Q: What chemical problem does this site pose?

A: The target is a putative quinol monooxygenase from Simiduia. Its site mixes greasy side chains with charged and polar ones, so a binder has to cover nonpolar surface while compensating any polar group it cuts off from water. Every structure and binding outcome here is computed, not measured.

Q: The target sequence is MSATRINRFVAKAGQADALKLFLTELIPYITASPGCESCELLQQESQKTEFFIVEKWHDKAAHQASVAGFPKDKIQSAMALLAEAPQGNYYQRC

The starting minibinder is MSKEEKIEEAYQELLQAFSEAQSFVDSLKSKEKKSKKEFRKLLRKYKKALDEIEDDLDEMQAMFLKAFEEFAIKEYAKYAGTSPEEFKNQ

Folding the sequences together gives this model.
Amino acid sequence: MSATRINRFVAKAGQADALKLFLTELIPYITASPGCESCELLQQESQKTEFFIVEKWHDKAAHQASVAGFPKDKIQSAMALLAEAPQGNYYQRC
Amino acid sequence: MSKEEKIEEAYQELLQAFSEAQSFVDSLKSKEKKSKKEFRKLLRKYKKALDEIEDDLDEMQAMFLKAFEEFAIKEYAKYAGTSPEEFKNQ
Repeated sequence: MSATRINRFVAKAGQADALKLFLTELIPYITASPGCESCELLQQESQKTEFFIVEKWHDKAAHQASVAGFPKDKIQSAMALLAEAPQGNYYQRC
Repeated sequence: MSKEEKIEEAYQELLQAFSEAQSFVDSLKSKEKKSKKEFRKLLRKYKKALDEIEDDLDEMQAMFLKAFEEFAIKEYAKYAGTSPEEFKNQ
């Protein structure tokens, strides 16, 4: 069953541009992941520290495999930029 | 207390422990001396809170919060002029 993943990221004060760069560089990894159908990075218009990544996957397992394979060194880089843990959920197309 | 209320309470405790540990790690950029004993206490509190709720977390949250412990140790080791391995063995 196809799955939409919407993930929210919040930068620390003063780190919005750095987080934007990091998330922009994450897009090729997600897009190249087996089962990824599309991936779009969004920044909130007024709250510049707030970002979303909207992903379309062939199924939930494809997304889970992409997460499990994400480079640990890149996760470490993100720790310095994020004000909070990423928030994400699965959604179904209506 | 319902299962959902127990999970929410444990999650809020985890967020508080995370906030304290993150604040400590952020403070390592200052020139002030930072206590290894205090850091170890914060990490033990964090790990205990995480272990209690890990199975109920979203997979991205779990990945981030599990990776945070290693990140915090690396940052403290860098501040203290040691290695993460030496810190873990003390």

What would you expect Ala10Leu with Phe71Tyr to do to binding?

A: Probably strengthen it, so this mutant becomes the incumbent, the best design so far and the base for further mutations. Binder position 10 has no stable target contact before or after. Tyr71 lies against target Gln76 and Met79, as phenylalanine does. Elsewhere, binder Glu59 gains contact with target His63 and Val67, and binder Met63 with target Phe70. Neither mutation can take the credit alone.

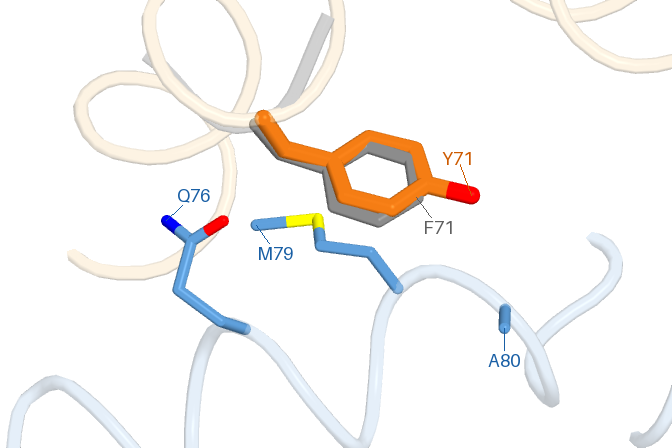
Phe71Tyr beside target Gln76, Met79 and Ala80, with the old side chain gray, the new one orange and target residues blue. The close-ups each come from a single predicted structure, whose polar contacts are dashed; only those that persist from model to model count as bonds in the text.

Q: What outcome would you anticipate from Met63Glu?

A: A predicted decline. The binder's methionine rests on target Val67, Phe70 and Ile75, whereas glutamate forms a salt bridge with target Lys72. The charge pair apparently cannot repay the lost hydrophobic packing.

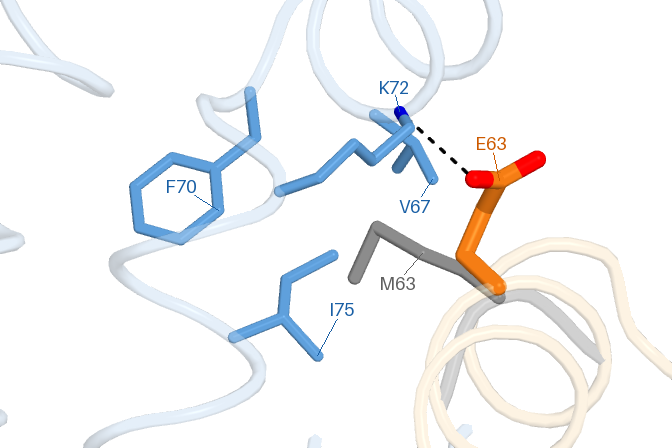
Met63Glu with target Val67, Phe70, Lys72 and Ile75.

Q: Would Tyr71Ile disrupt binding?

A: Yes, severely, in the prediction. Isoleucine still meets target Gln76 and Met79 and adds Ile75, but binder Glu59 loses target His63 and Val67. A flat ring may fit here better than a branched side chain.

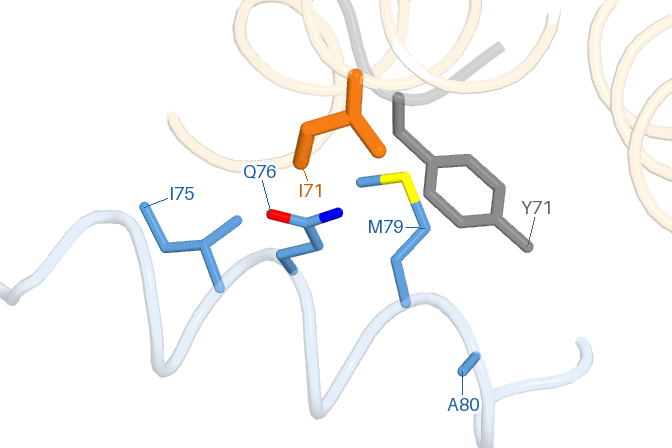
Tyr71Ile with target Ile75, Gln76, Met79 and Ala80.

Q: Would Tyr71His be a gain or a loss?

A: A computed loss. Histidine keeps target Met79 but trades Gln76 for Ala80. Its smaller, more polar ring probably covers this patch less well.

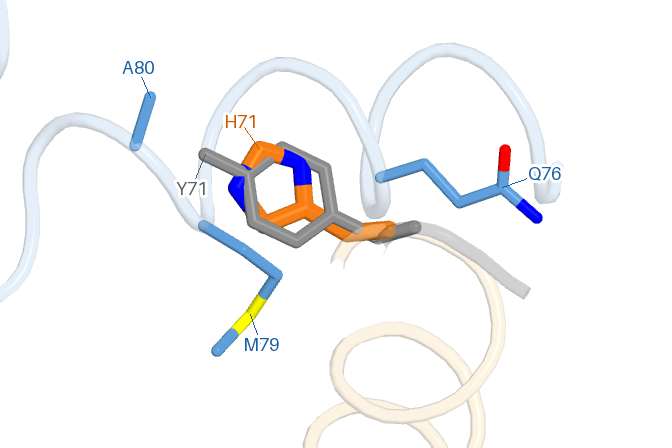
Tyr71His with target Gln76, Met79 and Ala80.

Q: If I drop Gln22Lys with Tyr71Phe, do I miss a better binder?

A: No, predicted binding declines. Lys22 keeps glutamine's hydrogen bond to the backbone of target Leu82 but puts a positive charge near target Lys12. Phe71 keeps tyrosine's partners and adds target Ala80, while binder Leu65 leaves target Ala85. Charge repulsion, the missing hydroxyl or both could be responsible.

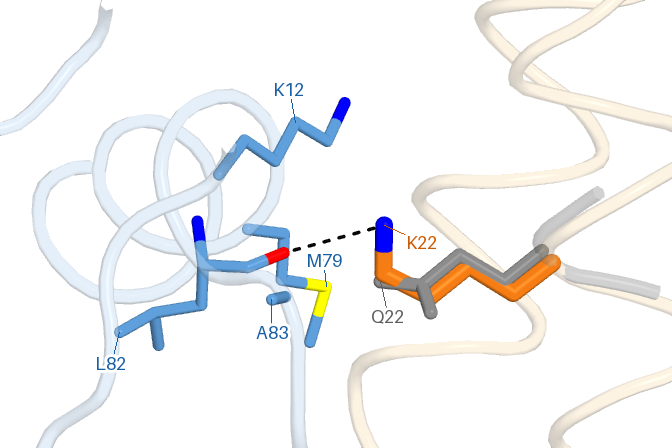
Gln22Lys with target Lys12, Met79, Leu82 and Ala83.

Q: Rank Glu59Trp against the incumbent: which binds more strongly?

A: The incumbent, by a wide predicted margin. Binder Glu59 sits against target His63, Gln64, Val67 and Tyr90, hydrogen-bonding to that tyrosine. The mutant cannot be placed reliably on the target, so crowding by the bulky indole is only a guess.

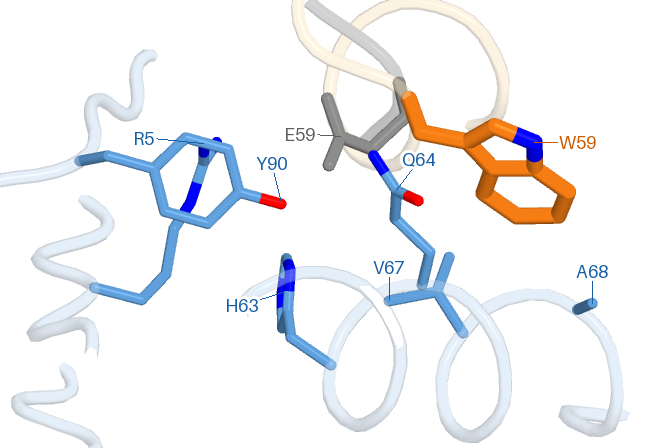
Glu59Trp with target His63, Gln64, Val67 and Tyr90.

Q: What should Glu59Phe with Phe68Val do to binding, if anything?

A: Probably weaken it greatly, and again no trustworthy bound arrangement emerges. Phenylalanine cannot make glutamate's hydrogen bond, and valine has less reach than the ring that touches target Met79. Either change could matter.

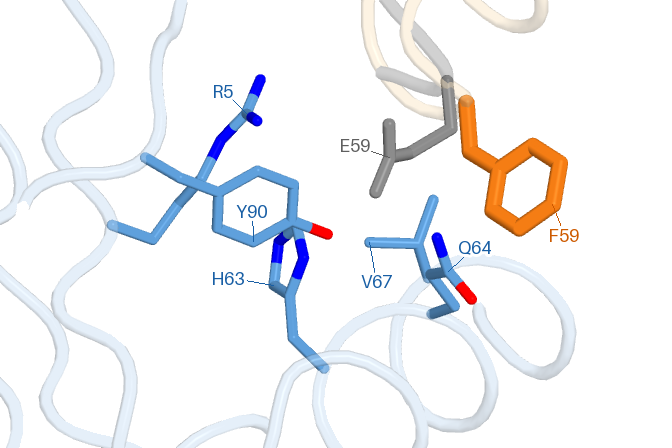
Glu59Phe with target His63, Gln64, Val67 and Tyr90.

Q: What do you anticipate from Ala67Lys with Lys74Leu?

A: A decline in modelled binding. Lys67 lies along target Lys72, Ile75 and Met79 but lacks alanine's backbone hydrogen bond to target Gln76. Binder position 74 only grazes Gln76 either way. Binder Glu59 also loses target Val67, and binder Met63 loses target Phe70. The long lysine may unsettle the helix's fit, though its effect is not isolated.

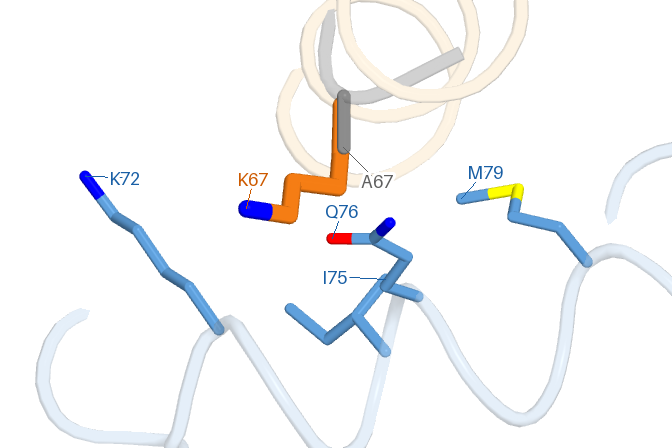
Ala67Lys with target Lys72, Ile75, Gln76 and Met79.

Q: Does Asp26Gln disrupt binding?

A: Yes, predicted binding falls sharply. Aspartate forms a salt bridge with target Lys12, while neutral glutamine finds no lasting partner. Other contacts shift too, and binder Tyr11 loses its hydrogen bond to target Gln87. The charge seems to anchor the binder's first helix.

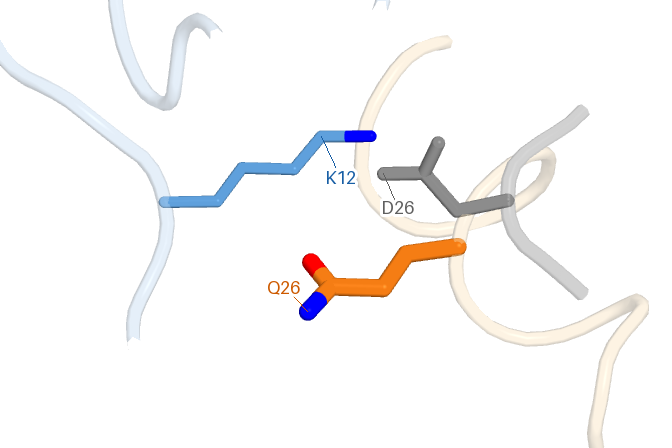
Asp26Gln with target Lys12.

Q: Is Asp58Ala a gain or a loss?

A: A large predicted loss. Asp58, in a binder loop, forms a salt bridge with target Arg5, which alanine cannot do. The mutant has no dependable placement, suggesting that this pair helps locate the binder.

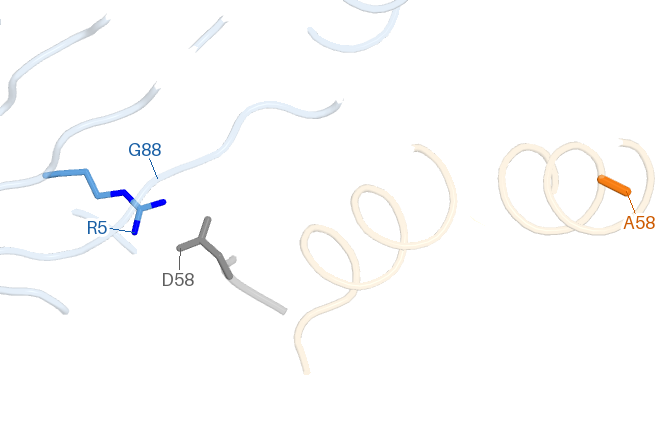
Asp58Ala laid onto the earlier design's pose, with target Arg5 and Gly88.

Q: Would skipping Glu70Asp mean missing a better binder?

A: No, it is expected to bind about the same, and the incumbent stays. Either acid only brushes target Gln76, which may be why length matters little. Binder Tyr11 loses its hydrogen bond to target Gln87 without evident cost.

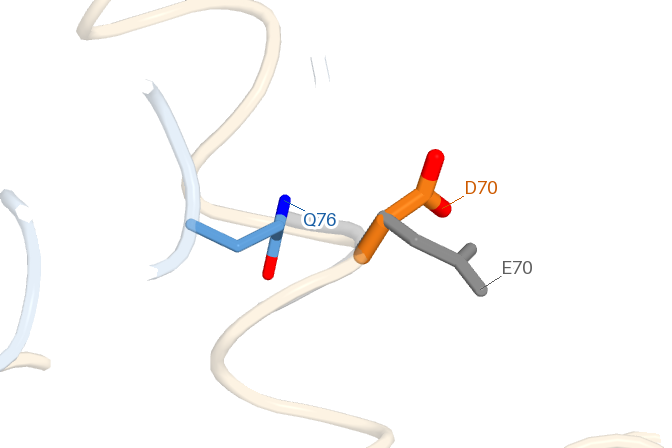
Glu70Asp with target Gln76.

Q: Which binds more strongly, the incumbent or Gln22Tyr with Lys74Ser?

A: The incumbent is predicted to be far stronger. Tyr22 keeps the hydrogen bond to the backbone of target Leu82, adds another to that of Met79, and leans on target Lys12 and Ala83. Ser74 loses a faint touch on target Gln76. Meanwhile binder Lys29 approaches the like charge of target Lys12, and binder Tyr11 and Leu65 lose their contacts. These shifts may outweigh the local gains, but neither mutation can be blamed alone.

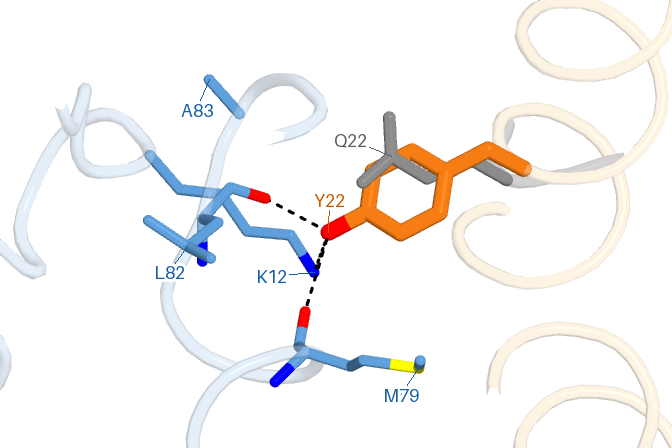
Gln22Tyr with target Lys12, Met79, Leu82 and Ala83.

Q: What would you expect Leu65Phe to do to binding?

A: Probably strengthen it, and Phe65 joins the incumbent. Like leucine, it rests on target Ala85, and its broad ring may cover that small side chain better. Binder Phe18 now reaches Ala85 too, and binder Lys74 hydrogen-bonds to target Gln76, although binder Glu59 lets go of target His63 and Tyr90.

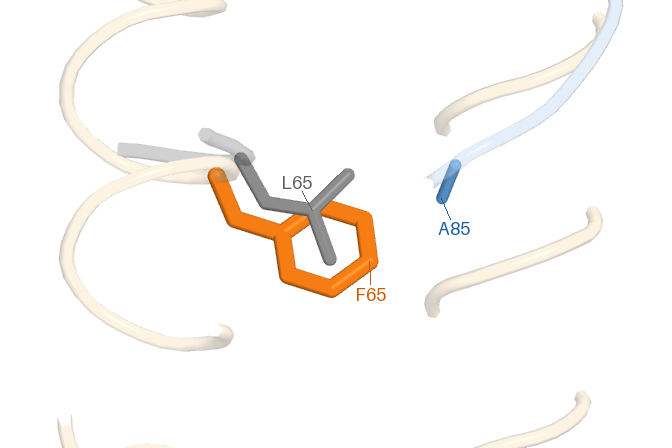
Leu65Phe with target Ala85.

Q: And what outcome would you anticipate from Met60Gln?

A: A predicted improvement, which is carried forward. Methionine simply touches target Asn7 and Val67. Glutamine keeps Val67 and hydrogen-bonds to target Arg5, Asn7 and His63. Its amide both donates and accepts hydrogen bonds, which likely suits this polar patch. Binder Tyr11 loses its bond to target Gln87.

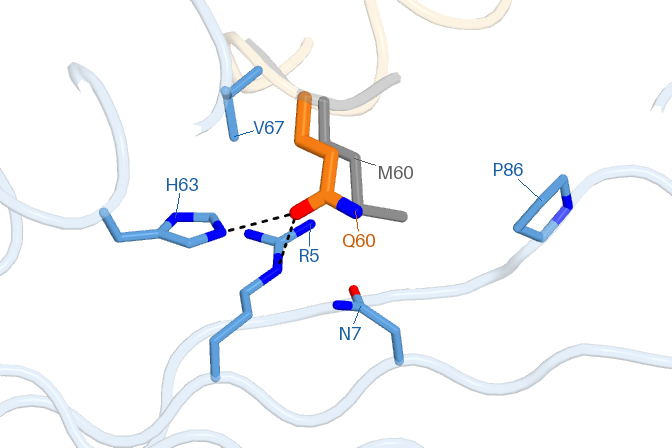
Met60Gln with target Arg5, Asn7, His63 and Val67.

Q: Would Ala67Leu disrupt binding?

A: No, modelled binding is about the same, so alanine stays. Leucine preserves the backbone hydrogen bond to target Gln76 and adds packing against target Lys72, Ile75 and Gln76. The contacts do not explain why this brings no gain.

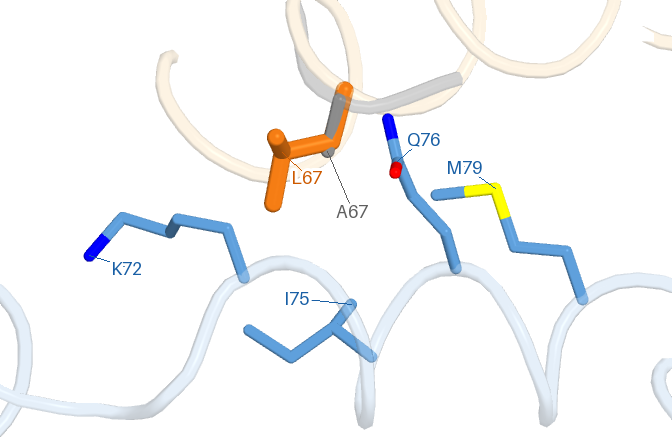
Ala67Leu with target Lys72, Ile75, Gln76 and Met79.

Q: Gln60Gly: a gain or a loss?

A: A loss, as computed. Glycine gives up the hydrogen bonds to target Arg5, Asn7 and His63 and scarcely reaches Val67. Binder Ala67 also loses its bond to target Gln76. This suggests that glutamine contributes something itself, beyond replacing methionine, though glycine may also loosen the helix.

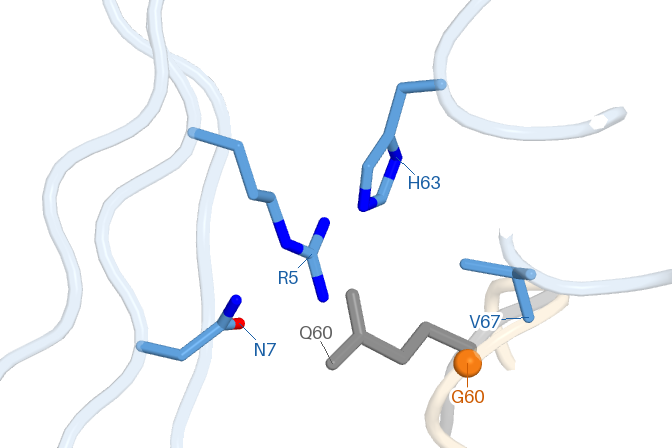
Gln60Gly with target Arg5, Asn7, His63 and Val67.

Q: If I leave out Lys74Tyr, am I missing a better binder?

A: No, predicted binding is essentially unchanged, and lysine stays. Tyrosine has no persistent target contact in place of lysine's hydrogen bond to target Gln76, and binder Tyr71 also slips off Gln76. That hydrogen bond appears dispensable.

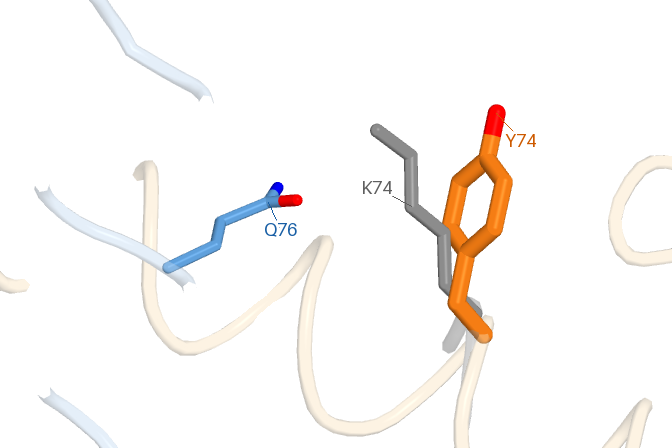
Lys74Tyr with target Gln76.

Q: Which design comes out best overall?

A: The one carrying Ala10Leu, Met60Gln, Leu65Phe and Phe71Tyr. It is predicted to bind far better than the start, with a confidently modelled interface. Its sequence is MSKEEKIEELYQELLQAFSEAQSFVDSLKSKEKKSKKEFRKLLRKYKKALDEIEDDLDEQQAMFFKAFEEYAIKEYAKYAGTSPEEFKNQ

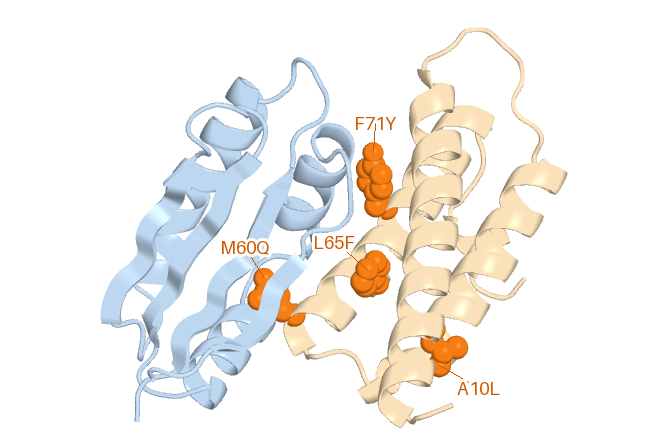
The final complex, with the target pale blue, the binder pale orange and side chains that differ from the start as orange spheres.

Q: So what does this target want from a binder?

A: The predictions favor a hydrophobic face on the binder's third helix: Met63 against target Val67 and Ile75, and aromatic Phe64, Phe65, Phe68 and Tyr71 across the surface around target Met79 and Ala85. They also favor acids at binder positions 26 and 58, opposite target Lys12 and Arg5, and an amide at 60 for target Arg5, Asn7 and His63. Binder positions 70 and 74 look more tolerant, and 67 accepts leucine.

They disfavor neutralizing either of those acids, putting an acid at 63 or glycine at 60, shrinking Tyr71 to isoleucine or histidine, and placing a bulky aromatic at 59. Keeping binder Gln22 and avoiding lysine at 67 also look prudent, though that evidence comes only from paired mutations.